Side-chain changes at a nanobody interface with ribonuclease VapC

The site on the bacterial ribonuclease VapC posed a problem of mixed chemistry. Its largely helical surface placed hydrophobic side chains and glycines among charged residues, so a binder had to cover nonpolar patches while accommodating the charges beside them. All structures and changes in binding described here were predicted, not measured.

The target sequence was MLFDTDVLIWVLRGSRQAAAAIDAAPARFVSIVNYMELIQGARDRKELAGIKKFLSGYFDTLPLTENTGHRAAIYIEEYGISSGMRLADALIAATAVEHCIPVCTGNVKHYKIVKELEIVQFKKTGKG

The starting nanobody, numbered sequentially rather than by antibody convention, was DVQLQESGGGLVQAGGSLRLSCAASGSVASMLVVGWWRQAPGKEREFVARIFFGDSTELADSVKGRFTISIDSAENTLALQMNRLKPEDTAVYYCFAIDGGSYWGQGTQVTVSS

Predicted starting complex, target first:
């Protein structure tokens, strides 16, 4: 299971649903793009270190490869105009497709156009 | 396992203040995340505030400027200072921690009368 940045943020906010999604996954991945999105929010070196500890303690980080770059470019050409797919979404989707794993995300709209991608929708609920 | 115990809830008039505390079996300052959620009757749980890595704070928009989250290292407690309370703040408040797993307290009731 590849976990999108929005799910990671809810884990760090103590969401029971996000924690349950992580715990239920037999293998836990993030893209290096998810890593970079999360560390961009860091306000100082201490917060950066905490984010790195969180990601390294809970997930394996999947790198970008030449194939993910080429695949993401194709996704932007095919879907970017019609779907509003952003660069980060294309790279995350390409990574998940390369590894044959589903993406867990609350932003289903961004990924649903990618036919070969399996999506597990994350919905926050207040009943913990 | 981390054990969490909330205290300091009660009845307060609108405009008043209340301070919640959460005691933990482990060092609060060393935990990856500590924070507060709340649940009003018949509503879903709502994020209130958290401290990331002992330092970085985030508050929900609905409480910014009114609530303050802090760690008391001497008492080994997480605190939530709630000022200018509104009836909409009426809820059960839950302490949570993330440190090798996710842990929750049993909750403390806060009731704000109009």
């Amino acid at each position: 299971m590849l976990f999108d940045t929005d799910v990671l943020i809810w884990v760090l906010r103590g969401s029971r649903q996000a924690a349950a999604a992580i715990d239920a996954a037999p293998a836990r991945f993030v893209s290096i793009v998810n890593y970079m999105e999360l560390i961009q929010g860091a306000r100082d070196r201490k917060e950066l270190a905490g984010i790195k500890k969180f990601l390294s303690g809970y997930f394996d980080t999947l790198p970008l490869t030449e194939n993910t770059g080429h695949r993401a470019a194709i996704y932007i050409e095919e879907y970017g105009i019609s779907s509003g797919m952003r660069l980060a979404d294309a790279l995350i989707a390409a990574t998940a497709v390369e590894h044959c794993i589903p993406v867990c995300t609350g932003n289903v709209k961004h990924y649903k156009i990618v036919k070969e991608l399996e999506i597990v929708q994350f919905k926050k609920t207040g009943k913990g | 396992d981390v054990q969490l115990q909330e205290s300091g809830g009660g009845l307060v008039q609108a405009g008043g203040s209340l301070r919640l505390s959460c005691a933990a079996s482990g060092s609060v300052a060393s935990m990856l995340v500590v924070g507060w959620w709340r649940q009003a009757p018949g509503k879903e749980r709502e994020f209130v505030a958290r401290i990331f890595f002992g330092d970085s704070t985030e508050l929900a928009d609905s409480v910014k400027g009114r609530f303050t989250i802090s760690i008391d290292s001497a008492e080994n407690t997480l605190a939530l200072q709630m000022n200018r309370l509104k009836p909409e703040d009426t809820a059960v408040y839950y302490c949570f921690a993330i440190d090798g797993g996710s842990y929750w307290g049993q909750g403390t009731q806060v009731t704000v009368s109009s």

Initially, binder F52 in CDR2 lay against target L12, E47, G50 and I51, while binder W37, F47, E58 and F96 gathered around target R13. Each design was made from the current lead, beginning with this nanobody.

F53Y with S102T gave a better predicted binder, which became the current lead. In CDR2, the tyrosine kept the phenylalanine's contacts with target A49, G50 and K53, though not K46. In CDR3, threonine rested on target A19, which serine had only grazed. Its extra methyl group plausibly suited that small nonpolar side chain, but the two contributions were not separated.

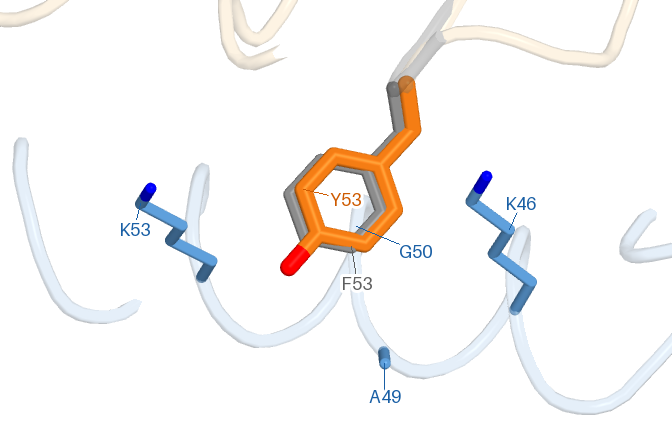
F53Y is shown beside target K46, A49, G50 and K53, with the old side chain gray, the new one orange and target residues blue. Only one of the repeated predictions is pictured each time, with dashes for its possible hydrogen bonds; a bond that most other predictions lack is treated as absent in the text.

D55Y with E58L was predicted to be strongly damaging, and the nanobody could not be placed reliably. In the lead's CDR2, D55 had touched target K46 and E58 had formed a salt bridge with target R13. Losing both acids probably outweighed any relief of repulsion between binder D55 and target D44.

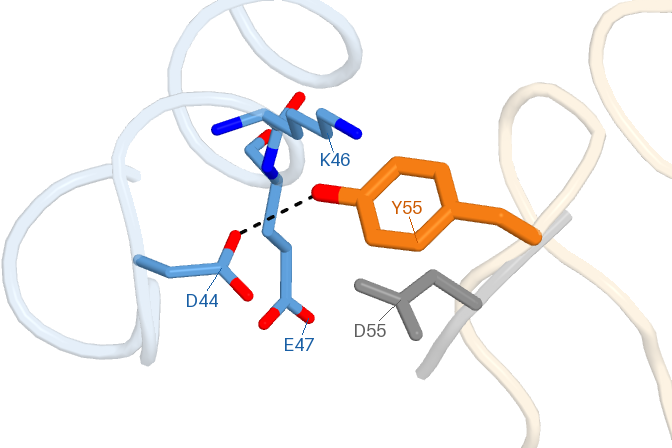
D55Y is shown with target D44, K46 and E47.

Y53K with F96L was far inferior by the score and yielded no dependable structure. Lysine may have been repelled by target K53, where the tyrosine ring had rested, while leucine removed the flat CDR3 ring that had covered target R13 and G14.

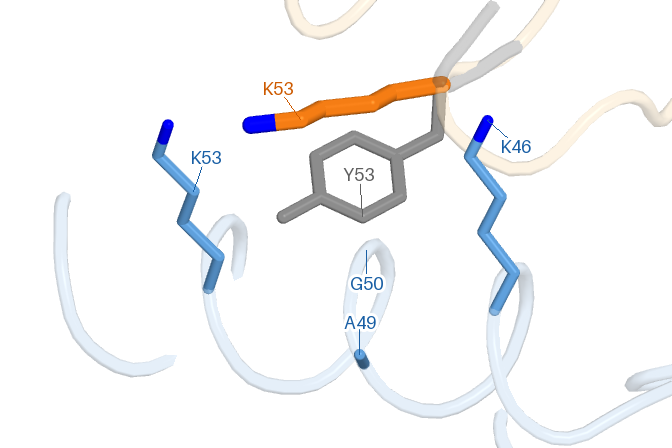
Y53K, laid onto the lead's pose, appears with target K46, A49, G50 and K53.

Y53W with S56R was computed to be highly unfavorable, leaving the binding mode uncertain. Binder S56 had hydrogen-bonded to target R43 and touched target E47. Arginine might have paired with that glutamate, but it also brought a long cation near another arginine. Tryptophan may have been too bulky against the target helix at A49 and G50.

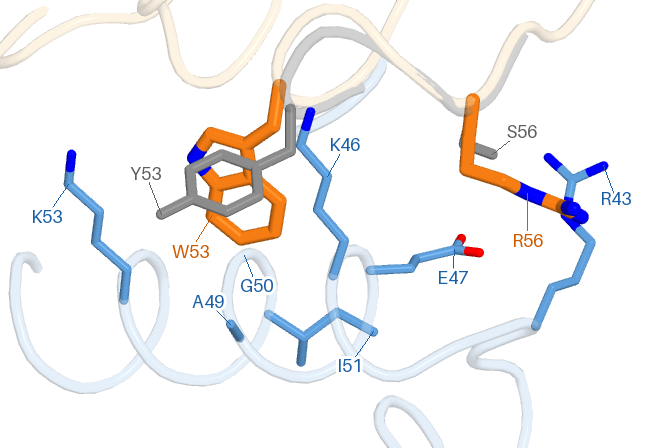
Y53W and S56R are overlaid on the lead's pose near target R43, E47, G50 and K53.

L32I with Y53G gave a much poorer predicted binder with no credible placement. Glycine deleted the ring lying over target A49, G50 and K53. Isoleucine branches closer to the backbone than leucine, which could have disturbed the CDR1 contact with target G50 and F54.

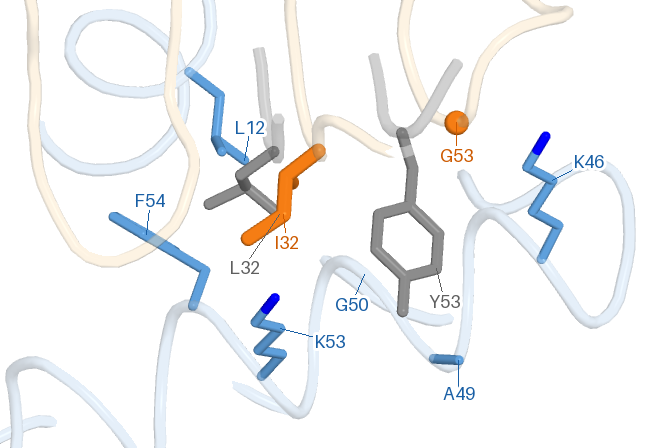
L32I and Y53G are drawn with target A49, G50, K53 and F54.

Y53F with F96Y was predicted to destabilize the complex greatly, and no reliable arrangement emerged. Because phenylalanine at binder position 53 had been accommodated at the start, F96Y was the likelier cause. Its added hydroxyl may have lacked room or a partner beside target R13 and G14.

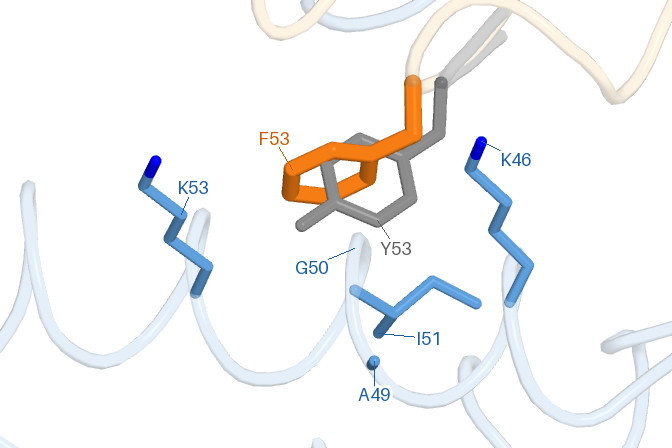
Y53F is seen against target K46, A49, G50, I51 and K53.

M31F with I98W was predicted to be advantageous, and both mutations were carried forward. Binder I98 had contacted target L12, whereas the tryptophan reached target V11, F54 and Y58, and neighboring binder D99 gained a backbone hydrogen bond to that tyrosine. The broad indole appeared well suited to this aromatic patch. Neither residue at CDR1 position 31 touched the target consistently, although an indirect contribution remained possible.

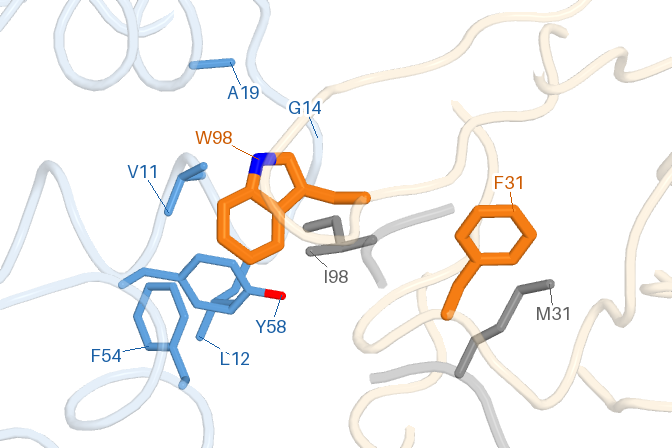
I98W and M31F are shown with target V11, L12, F54 and Y58.

L32P with Y53F was far inferior to the current lead by the score. Proline lost the leucine's contact with target F54 and only brushed target Y58. The ring at binder position 53 shifted from target K46 and A49 toward target F54, which binder F52 now also touched. Proline may have reshaped CDR1 and drawn the neighboring rings out of position.

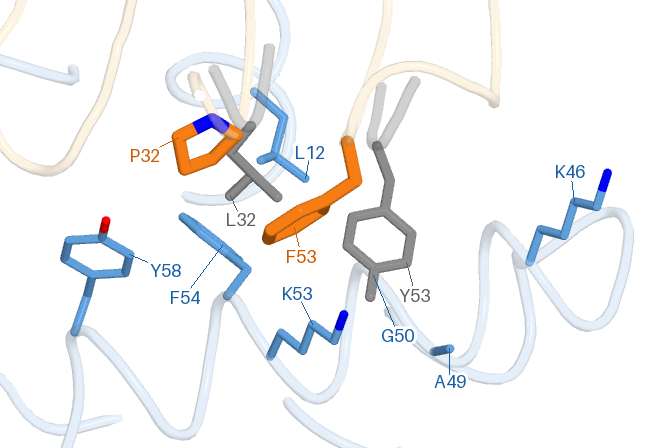
Y53F and L32P appear with target K46, A49, K53, F54 and Y58.

F52N with G100F was computed to be very unfavorable and produced no trustworthy complex. A small polar amide replaced the ring that had sat among target L12, E47, G50 and I51, probably sacrificing hydrophobic burial. In CDR3, G100 had scarcely reached target D23 and Y58, and phenylalanine there could have crowded the loop.

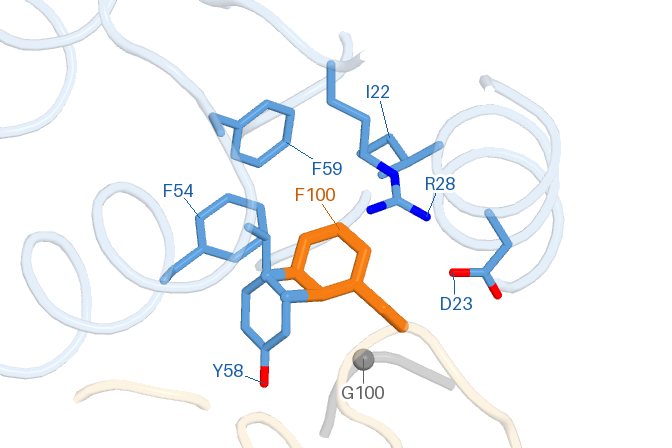
G100F is drawn near target D23, F54, Y58 and F59.

T57Q with D99K was predicted to be severely damaging, with the binding mode unresolved. Binder T57 and D99 had hydrogen-bonded to target R43 and Y58, respectively, through backbone atoms. Such bonds need not depend on the side chain, so the contacts did not readily explain the result.

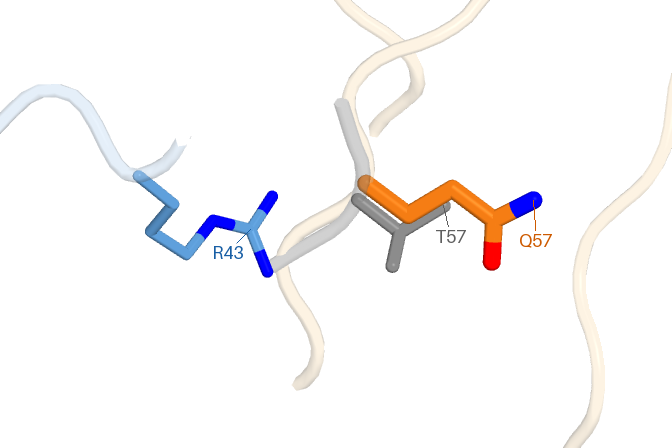
T57Q is shown beside target R43.

F52Y with Y53R gave a much poorer predicted binder, whose position could not be established. The first mutation added a hydroxyl near nonpolar target L12 and I51, and the second put a positive charge where tyrosine had met target K46 and K53. Either could have been costly.

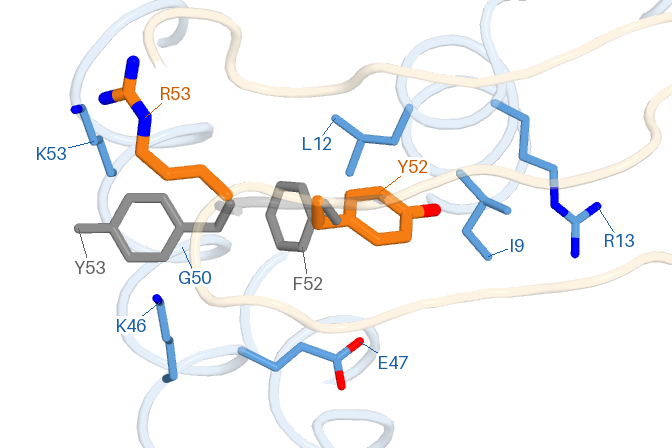
F52Y and Y53R, laid onto the lead's pose, appear with target L12, K46, G50 and K53.

F96W with D99W was predicted to destabilize the complex severely, and no convincing structure resulted. Tryptophan may have overfilled the space that phenylalanine had occupied at target R13 and G14. The second indole could have displaced the CDR3 backbone from its hydrogen bond to target Y58.

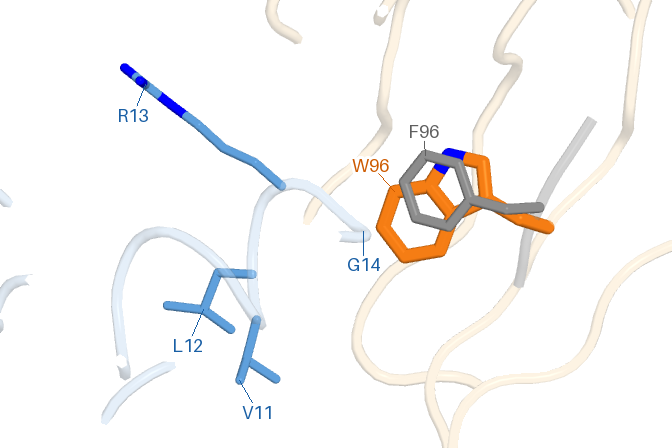
F96W is seen with target V11, L12, R13 and G14.

F52L with G100A was inferior by the score. Leucine kept contact with target G50 and I51 but not L12 or E47, while alanine, like glycine, only skimmed target D23 and Y58. Binder W37 also lost packing against target R13 and T125. New interactions, including a salt bridge from binder R50 to target E47, did not compensate, suggesting that leucine filled the ring's place incompletely.

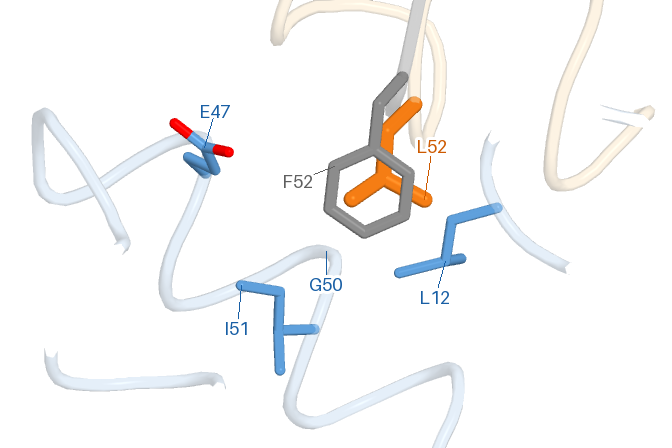
F52L is drawn among target L12, E47, G50 and I51.

S56N with T102L was computed to be highly favorable, and this design became the current lead. Asparagine preserved the serine's hydrogen bonds to target R43 and E47. Leucine lay against target G14, R16 and A19, whereas threonine had by then made only marginal contact with the alanine. Elsewhere, binder R50 was no longer close to the like charge of target R43, and binder W37 lost packing on target R13. Wider nonpolar coverage and reduced repulsion were plausible explanations, but neither mutation was tested alone.

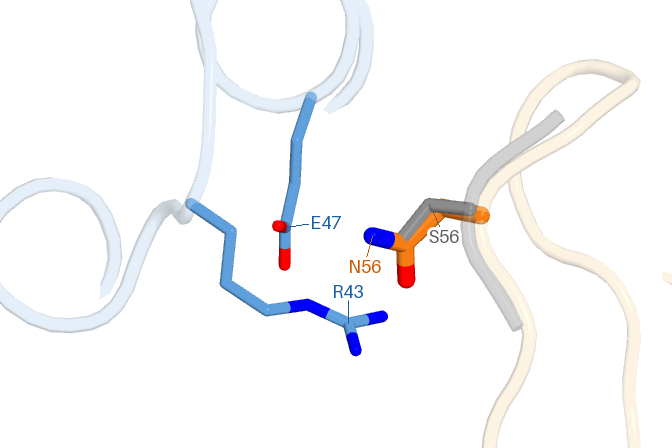
S56N is shown with target R43 and E47.

L32A with L102E was predicted to be strongly damaging and left no reliable binding geometry. Alanine was probably too short to reach target F54. Glutamate might have paired with target R16, but it put a charge where leucine had covered target G14 and A19.

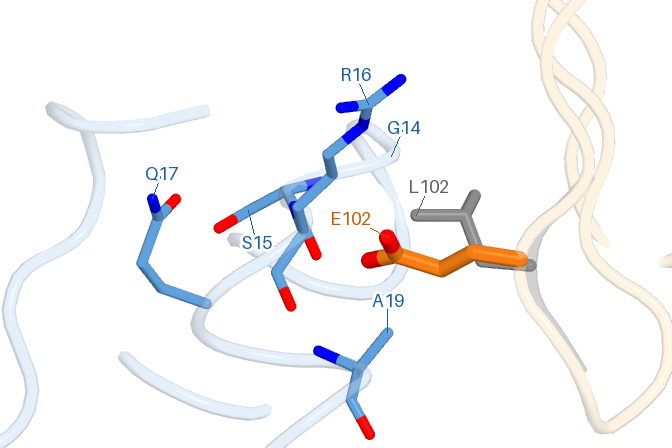
L102E is overlaid on the lead's pose beside target G14, R16 and A19.

R50L with F96S was far inferior by the score, with no well-defined complex. Serine removed the aromatic cover over target R13 and G14, a likely cost. Binder R50 had made only glancing contact with target L12 and R13, although it may have supported the shape of CDR2.

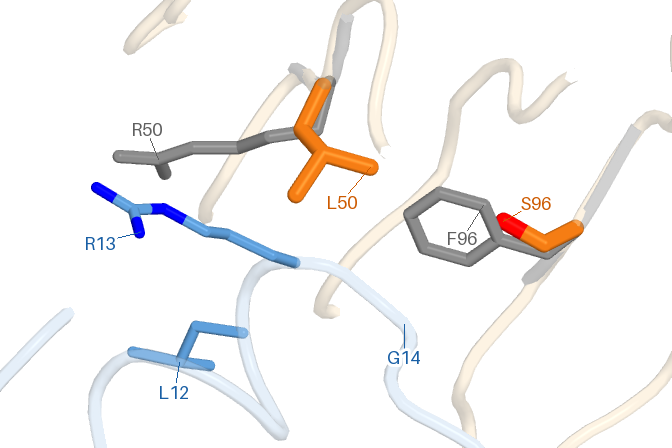
R50L and F96S, laid onto the lead's pose, appear with target L12, R13 and G14.

The best design overall was the lead formed by S56N and T102L, a far better predicted binder than the starting nanobody. Relative to the start, it carried M31F, F53Y, S56N, I98W and S102L.

Its sequence was DVQLQESGGGLVQAGGSLRLSCAASGSVASFLVVGWWRQAPGKEREFVARIFYGDNTELADSVKGRFTISIDSAENTLALQMNRLKPEDTAVYYCFAWDGGLYWGQGTQVTVSS

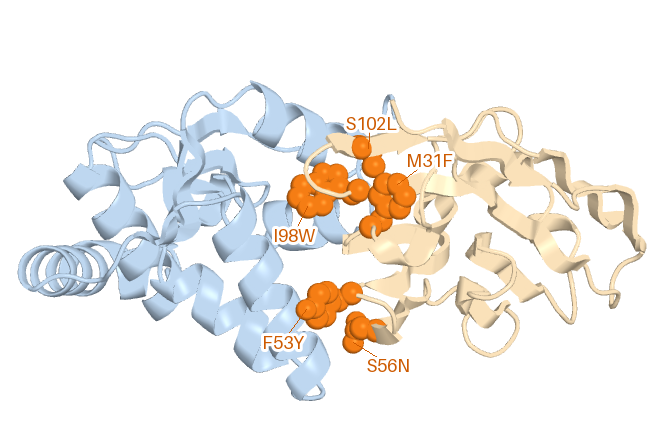
The final complex is shown with the target pale blue, the binder pale orange and the side chains that differ from the start as orange spheres.

Taken together, the predictions favored aromatic side chains matched in size to each patch: binder F52 against target L12 and I51, binder Y53 along the helix at target G50, binder F96 over target R13 and G14, and binder W98 on target V11, F54 and Y58. Leucine suited binder position 32, beside target F54, and position 102, beside target A19. Framework W37, F47 and W104 extended the interface along target W10 to R16. Among polar residues, the favored design had a small, neutral hydrogen-bonding side chain at position 56 for target R43 and E47, and acids at 55 and 58 for target K46 and R13.

The predictions disfavored designs that removed those acids, added positive charge at binder positions 53 or 56, resized the side chains at 52 or 96 or made them more polar, or replaced either leucine with a shorter or charged residue. Because mutations came in pairs, these preferences for individual positions remained inferences.